User: I have an antibody Fv designed against the thioredoxin domain of yeast OST6, an oligosaccharyltransferase subunit. How does it sit?

Target: QLKDDTGVITVTADNYPLLSRGVPGYFNILYITMRGTNSNGMSCQLCHDFEKTYHAVADVIRSQAPQSLNLFFTVDVNEVPQLVKDLKLQNVPHLVVYPPAESNKQSQFEWKTSPFYQYSLVPENAEN

Starting design: VH: QITLKESGPTLVKPTQTLTLTCTVSGFSLTDFAVHWIRQPPGKALEWLGVIRADDIKKYNAAFMSRLTITKDNSKNQVVLTMNNMDPVDTATYYCARALFLSSGLGYWGQGTLVTVSS VL: DIQMTQSPSSLSASVGDRVTITCKASQDVDDKFAWYQQKPGKAPKLLIYDADDRYTGVPDRFSGSGYGTDFTFTISSLQPEDIATYFCQQSLGGRLTFGQGTKLEIK

Predicted starting complex, target first:
């Protein structure tokens, strides 16, 4: 897909409809961020500060645990406003983790409706 | 807890320059815009302008020639400067911040009444 | 400039009545629209944002609807504490315009 050199997939408005169906056999890990200043005059400095950490963790897992079933995504809310509506986001950044779907629910898996874990805006844990 | 508080003179003579400071807490001026709004006694709210997180400013055209909004991110302060004050500028002045990814102003200062008279 | 026409300018109703206030924008503002309550001597309080979303802590009796140019604010069952002036606001492009206000009184 659109993986960068650390293995992180960039979600865009064009690929969001497909990617939001998710990959039910994998942990789907989303870093939801804001880049730049939006039309309401808002920016996210913490998002910038954490971006490097997120990519570093993804790179470590790719290199040191290649057999793990993890997919790492990054989503800029300015580029993908539908995600903000679908997940009812109230702030950024978010680290959102979808565990692998149970076998009887894999066909029903999608980011909008599936259960997920949401981690603190002050993420002390770099693993996913 | 998100707060905004206006401070500055409450009495200004005609032709003088008004300087008001909005001190914010609970959020960073590098992340959120701050708006200035005023309300003459018994009248409607008037938007004066905004300073955005990226330091870009927008002003109401009616006040543009005499209005300046600046900020100091490290001091959590936004400063309104309005030149050539007139008695019609008597109003309560507010600073306010919008909700995340919305322009609904969820956070308002208590307001400060500025009276312009001799 | 985007102009806001808010009506009525004043309104008197009984406790329990359904109250409706409207605003018309001079051009399409999508859902960039909000409603505020203001009591004497106080700053405005946000009630509705994005045209129809109720802000935190706002009672269910308050609702908003509309898109584009025509917006409606409703109090389903008026309560004595709802005496206030209500303002609409558009925010397209990060520029704000407020309506003139509707003064609501209880009969």
């Amino acid at each position: 897909q659109l993986k960068d050199d650390t293995g992180v997939i960039t979600v865009t408005a064009d690929n969001y409809p497909l990617l939001s169906r998710g990959v039910p056999g994998y942990f789907n890990i989303l870093y939801i961020t804001m880049r730049g200043t939006n039309s309401n005059g808002m920016s996210c400095q913490l998002c910038h500060d954490f971006e490097k950490t997120y990519h570093a963790v993804a790179d470590v897992i790719r290199s040191q645990a290649p057999q793990s079933l993890n997919l790492f995504f990054t989503v800029d809310v300015n580029e993908v406003p539908q995600l903000v509506k679908d997940l009812k986001l109230q702030n950024v950044p978010h680290l959102v983790v979808y565990p692998p779907a149970e076998s009887n629910k894999q066909s029903q898996f999608e980011w909008k409706t599936s259960p997920f874990y949401q981690y603190s805006l002050v993420p002390e844990n770099a693993e996913n | 807890q998100i707060t905004l508080k206006e401070s500055g003179p409450t009495l200004v003579k005609p032709t003088q320059t008004l300087t008001l400071t909005c001190t914010v807490s609970g959020f960073s001026l590098t992340d959120f815009a701050v708006h200035w709004i005023r309300q003459p006694p018994g009248k409607a709210l008037e938007w004066l302008g905004v300073i955005r997180a990226d330091d870009i400013k927008k002003y109401n055209a009616a006040f543009m020639s005499r209005l300046t909004i600046t900020k100091d991110n490290s001091k959590n302060q936004v400063v309104l400067t309005m030149n050539n004050m007139d008695p019609v500028d008597t109003a309560t002045y507010y600073c306010a911040r919008a909700l995340f990814l919305s322009s609904g102003l969820g956070y308002w200062g208590q307001g400060t009444l500025v009276t312009v008279s001799s | 400039d985007i102009q806001m026409t808010q009506s009525p300018s004043s309104l008197s109703a009984s406790v329990g009545d359904r109250v409706t206030i409207t605003c018309k924008a001079s051009q399409d503002v999508d859902d960039k629209f909000a409603w505020y309550q203001q009591k004497p001597g106080k700053a405005p309080k946000l009630l509705i944002y994005d045209a129809d979303d109720r802000y935190t802590g706002v009672p269910d009796r308050f609702s908003g609807s509309g898109y584009g140019t025509d917006f409606t604010f409703t109090i389903s069952s008026l309560q004595p504490e709802d005496i206030a002036t209500y303002f609409c606001q558009q925010s397209l492009g990060g520029r704000l315009t407020f309506g003139q206000g509707t003064k609501l009184e209880i009969k």

Expert: Every structure and outcome here is a computed prediction, not a lab result. Numbering runs sequentially along each chain.

Heavy-chain D31, F32 and A33 in CDR-H1, with R52, A53 and D54 in CDR-H2, follow the target's mostly loop stretch from T37 to Q45, making several hydrogen bonds to its backbone. In CDR-H3, F100 rests against target M34 and Q90 through V92, and L101 against target M34, V77 and V84.

User: Does heavy-chain F100S do anything to binding at all?

Expert: Yes, it is predicted to strengthen it. The ring's contacts go and the pose shifts. Serine touches target M42 and makes backbone hydrogen bonds to N38, N40 and E127. Heavy-chain R97 gains a salt bridge to target E127, heavy-chain L99 bonds to target N40, and heavy-chain L101 trades target M34 and V77 for L89. The gain may reflect how the loop settles more than serine itself. This variant becomes the template, the design that edits build on and are compared with.

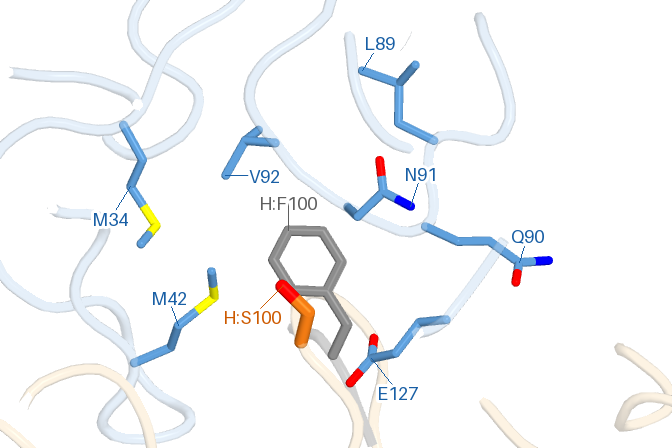
Heavy-chain F100S, old side chain gray and new orange, with target residues including M34, M42 and E127 in blue. The close-ups each come from a single predicted structure, whose polar contacts are dashed; the description keeps to bonds found in a majority of the models.

User: Should heavy-chain L99F bind worse than the template?

Expert: No, it is expected to bind about the same. Leucine lies against target E127 and makes a backbone hydrogen bond to N40, whereas phenylalanine only grazes Q90 in a shifted pose. The salt bridge and two backbone bonds from heavy-chain S100 disappear, but heavy-chain R52 bonds to target S39 and heavy-chain L101 regains target M34. These changes plausibly cancel, and the template stays.

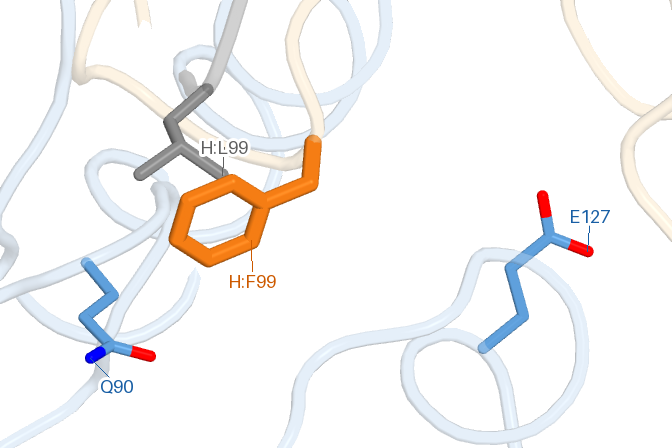
Heavy-chain L99F with target Q90 and E127.

User: Can I order light-chain Y49L without worrying about losing binding?

Expert: No, predicted binding drops. This framework tyrosine hydrogen-bonds to target Q90, while leucine, lacking a hydroxyl, can only lean against it. The pose moves, bringing the heavy-chain N-terminus to target P123 and E124 and taking heavy-chain R52 off target N38 and G41. The tyrosine may help orient the antibody.

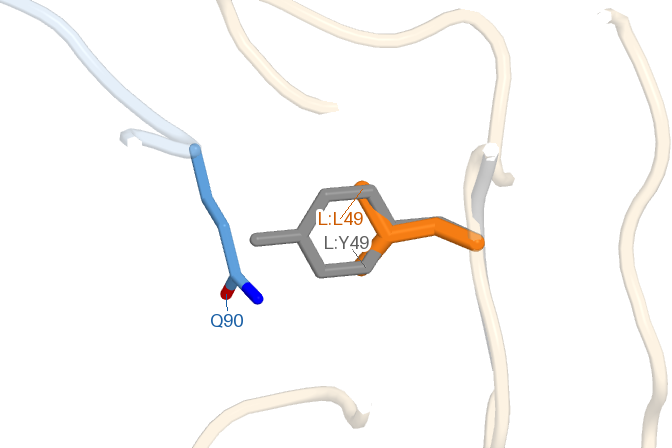
Light-chain Y49L with target Q90, the old binder laid onto the new pose.

User: What is your best estimate for heavy-chain T30S, R97Y and S103Y together?

Expert: They weaken binding greatly, by this prediction. T30 and S103 only brush target S43 and N40 respectively, while R97 pairs with target E127. Afterward, the antibody cannot be placed reliably. Lost charge or added bulk could be responsible, but this round cannot separate the edits.

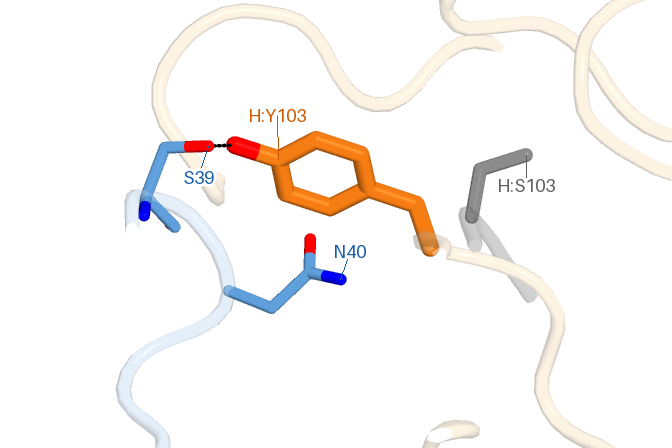
Heavy-chain S103Y with target S39 and N40.

User: Is the interaction likely to be reinforced by heavy-chain A33L, L99R and L101T?

Expert: No, it is predicted to be severely undermined. In the template, A33 sits against target G41, L99 meets target N40 and E127, and L101 covers target V84 and L89 through N91. The variant has no dependable pose. Crowding at 33, new charge at 99 and a smaller hydrophobic surface at 101 are all possible causes.

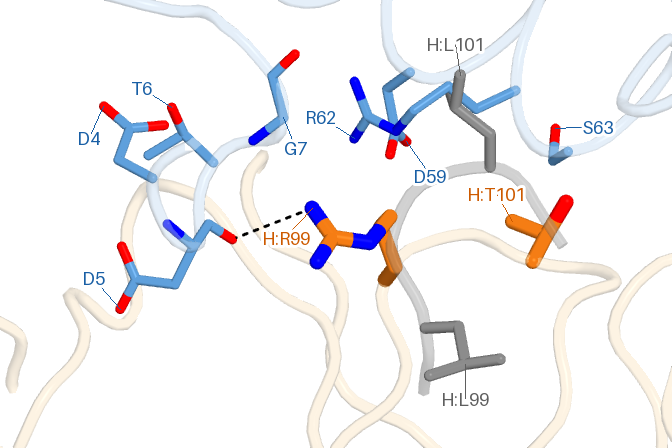
Heavy-chain L101T and L99R with target residues including D4, D5 and D59, the old binder laid onto the new pose.

User: Describe the predicted binding consequence of heavy-chain D54Q.

Expert: Decline. It is a large one. This CDR-H2 aspartate touches and hydrogen-bonds to target T37, and with glutamine no convincing arrangement emerges. A longer, neutral side chain may be unable to reproduce that close polar contact.

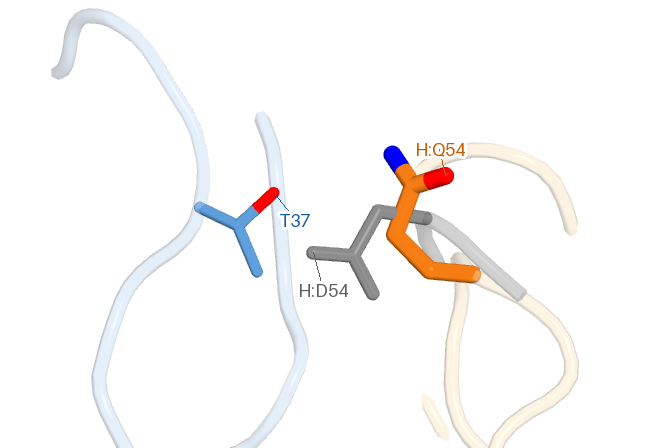
Heavy-chain D54Q with target T37.

User: Does heavy-chain L101R affect binding at all?

Expert: Yes, it sharply weakens modelled binding. Leucine nestles against target V84, L89, Q90 and N91, while arginine leaves the docking uncertain. A long, charged side chain probably suits this partly hydrophobic patch poorly. The round containing L101T is consistent with a need for nonpolar contact here.

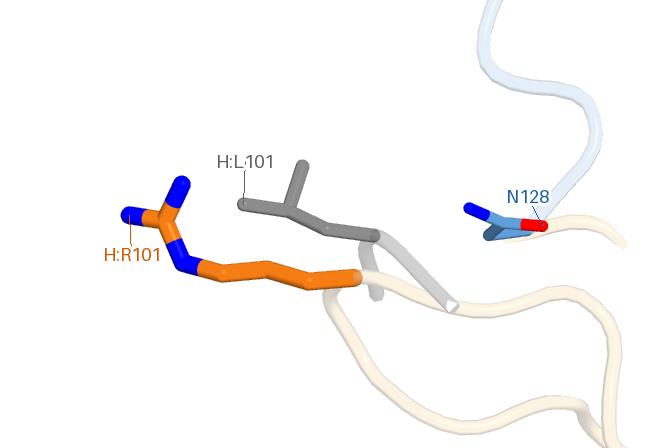
Heavy-chain L101R with target N128, the old binder laid onto the new pose.

User: Should I expect heavy-chain D31N to bind worse than the template?

Expert: No, the prediction is about the same. Asparagine keeps the backbone-to-backbone hydrogen bond with target S43, though it loses the packing there and the bond to Q45. Backbone pairing needs no side-chain charge, which may explain the tolerance. Light-chain Y49 also loses its bond to target Q90, so that bond alone is unlikely to explain Y49L. The template keeps aspartate.

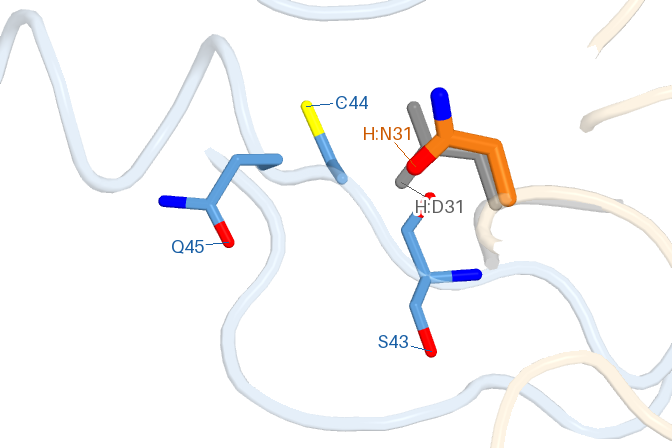
Heavy-chain D31N with target S43, C44 and Q45.

User: Can I order heavy-chain S102Y without risking binding?

Expert: No, binding is expected to drop steeply. This CDR-H3 serine makes a backbone hydrogen bond to target N40, and the tyrosine variant finds no trustworthy placement. A rigid ring may fit poorly here, though the contacts do not show why.

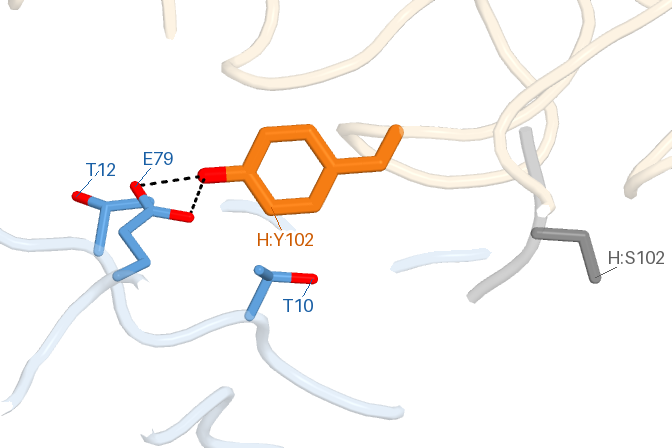
Heavy-chain S102Y with target T10, T12 and E79, the old binder laid onto the new pose.

User: Would heavy-chain R97Y and S100K with light-chain G94H strengthen, weaken or preserve binding?

Expert: Weaken it, by the computed estimate. Tyrosine at 97 exchanges the salt bridge for contact with target M42. Lysine at 100 keeps the backbone bonds to target N38 and N40 but loses the one to E127. Histidine in CDR-L3 turns a glancing touch on target S39 into packing and a hydrogen bond. The losses at target E127 may outweigh that gain, but no edit is isolated.

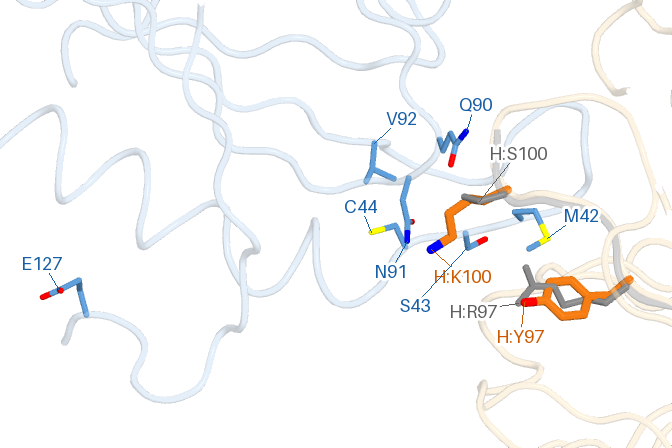
Heavy-chain S100K and R97Y with target residues including M42, S43 and E127.

User: Is heavy-chain A53L likely to reinforce the interaction?

Expert: No, the prediction has it badly undermined. Alanine pairs its backbone with target G41 and tucks against M42. With leucine the complex is poorly defined, suggesting that such a close approach leaves little room for a larger side chain.

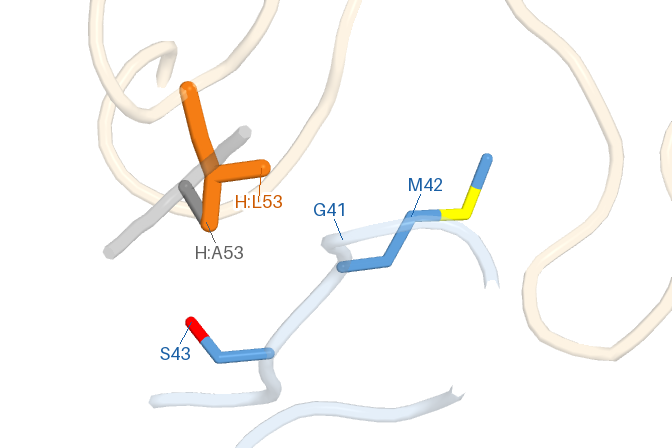
Heavy-chain A53L with target G41, M42 and S43.

User: What is the predicted consequence of heavy-chain R97N?

Expert: Decline. Short, neutral asparagine cannot form the salt bridge to target E127 and scarcely reaches M42. Heavy-chain S100 also loses contact with both. Arginine may therefore support the neighboring loop as well as supply charge.

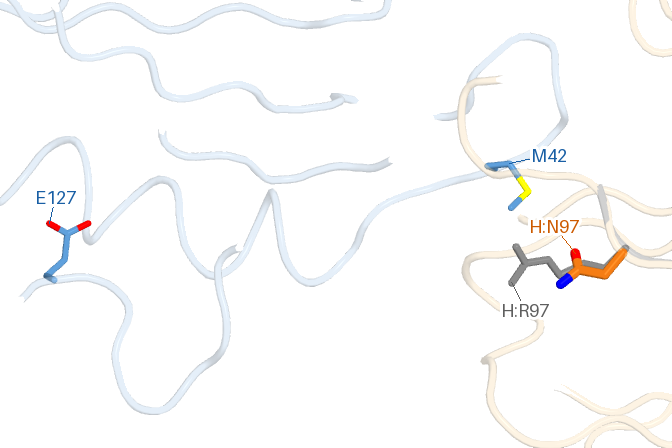
Heavy-chain R97N with target M42 and E127.

User: Do heavy-chain L99F, S100F and S102R together do anything to binding?

Expert: Yes, they strengthen it in the prediction, and all three enter the template. Each position keeps its backbone bond to target N40. F100 also keeps the bond to target N38 and spreads over M34, M42, S43, C44 and V92, a largely nonpolar surface suited to a ring. R102 adds a hydrogen bond to the backbone of target L89. The gain comes despite losing the bonds to target E127, including the salt bridge.

Context seems to matter: L99F alone is neutral, and F100 trails serine in the starting design. Perhaps the ring helps once its neighbors hold the loop against target N38 and N40, but no single edit can take the credit.

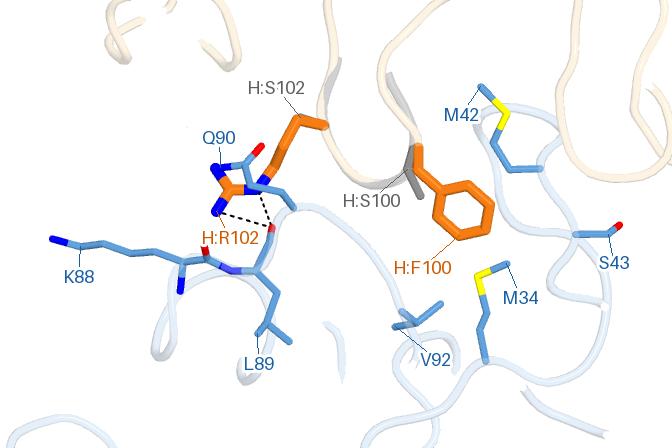
Heavy-chain S100F and S102R with target residues including M34, M42, L89 and V92.

User: Should heavy-chain G106P bind worse than this template?

Expert: No, it is predicted to bind slightly better, and it is carried forward. Neither residue makes steady contact with the target, so direct contacts do not explain this. Proline restricts the backbone and might steady the base of CDR-H3.

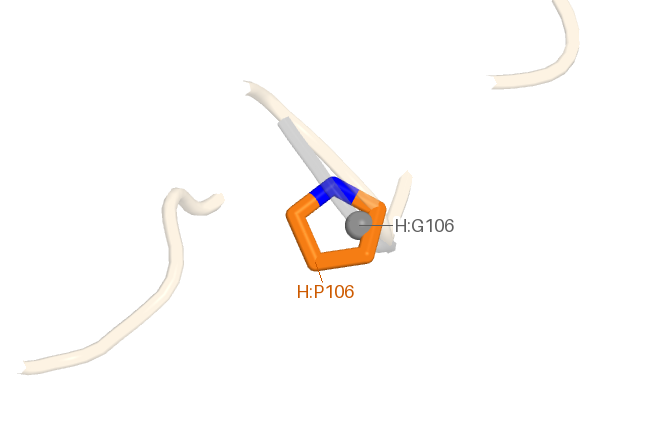
Heavy-chain G106P, with no target residue close enough to be drawn.

User: Which design ranks best overall?

Expert: The current template, predicted to bind far better than the start, with a confidently modelled interface that includes the salt bridge to target E127. It carries heavy-chain L99F, S102R and G106P, with position 100 back at phenylalanine.

Its sequence: VH: QITLKESGPTLVKPTQTLTLTCTVSGFSLTDFAVHWIRQPPGKALEWLGVIRADDIKKYNAAFMSRLTITKDNSKNQVVLTMNNMDPVDTATYYCARAFFLRSGLPYWGQGTLVTVSS VL: DIQMTQSPSSLSASVGDRVTITCKASQDVDDKFAWYQQKPGKAPKLLIYDADDRYTGVPDRFSGSGYGTDFTFTISSLQPEDIATYFCQQSLGGRLTFGQGTKLEIK

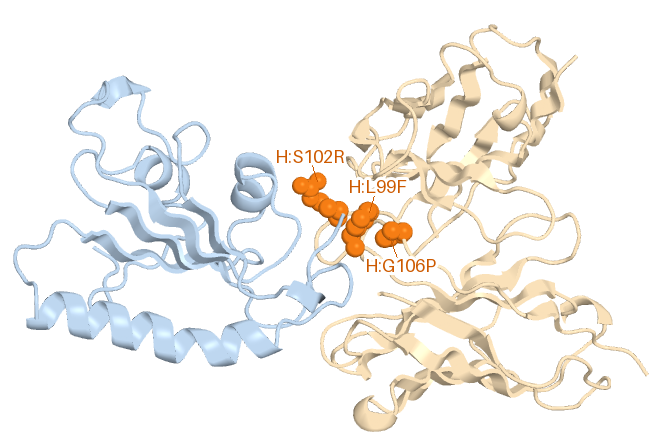
The final complex, target pale blue and binder pale orange, with side chains that differ from the start as orange spheres.

User: What does this target want from a binder?

Expert: The predictions favor backbone hydrogen bonds along the target loop from N38 to S43, with hydrophobic packing alongside. On the heavy-chain side, they favor small A53 against target G41, short, acidic D54 at target T37, long, positive R97 near target E127, and nonpolar L101 on target V84 and L89. Aromatic heavy-chain F100 is favored in company with F99 and R102, and proline at 106 adds a little. Light-chain Y49 is worth keeping, while heavy-chain 31 tolerates asparagine.

They disfavor heavy-chain leucine at 53, glutamine at 54, asparagine at 97, arginine at 101 and tyrosine at 102. They also favor judging CDR-H3 edits together, since the same side chain can fare differently with different neighbors.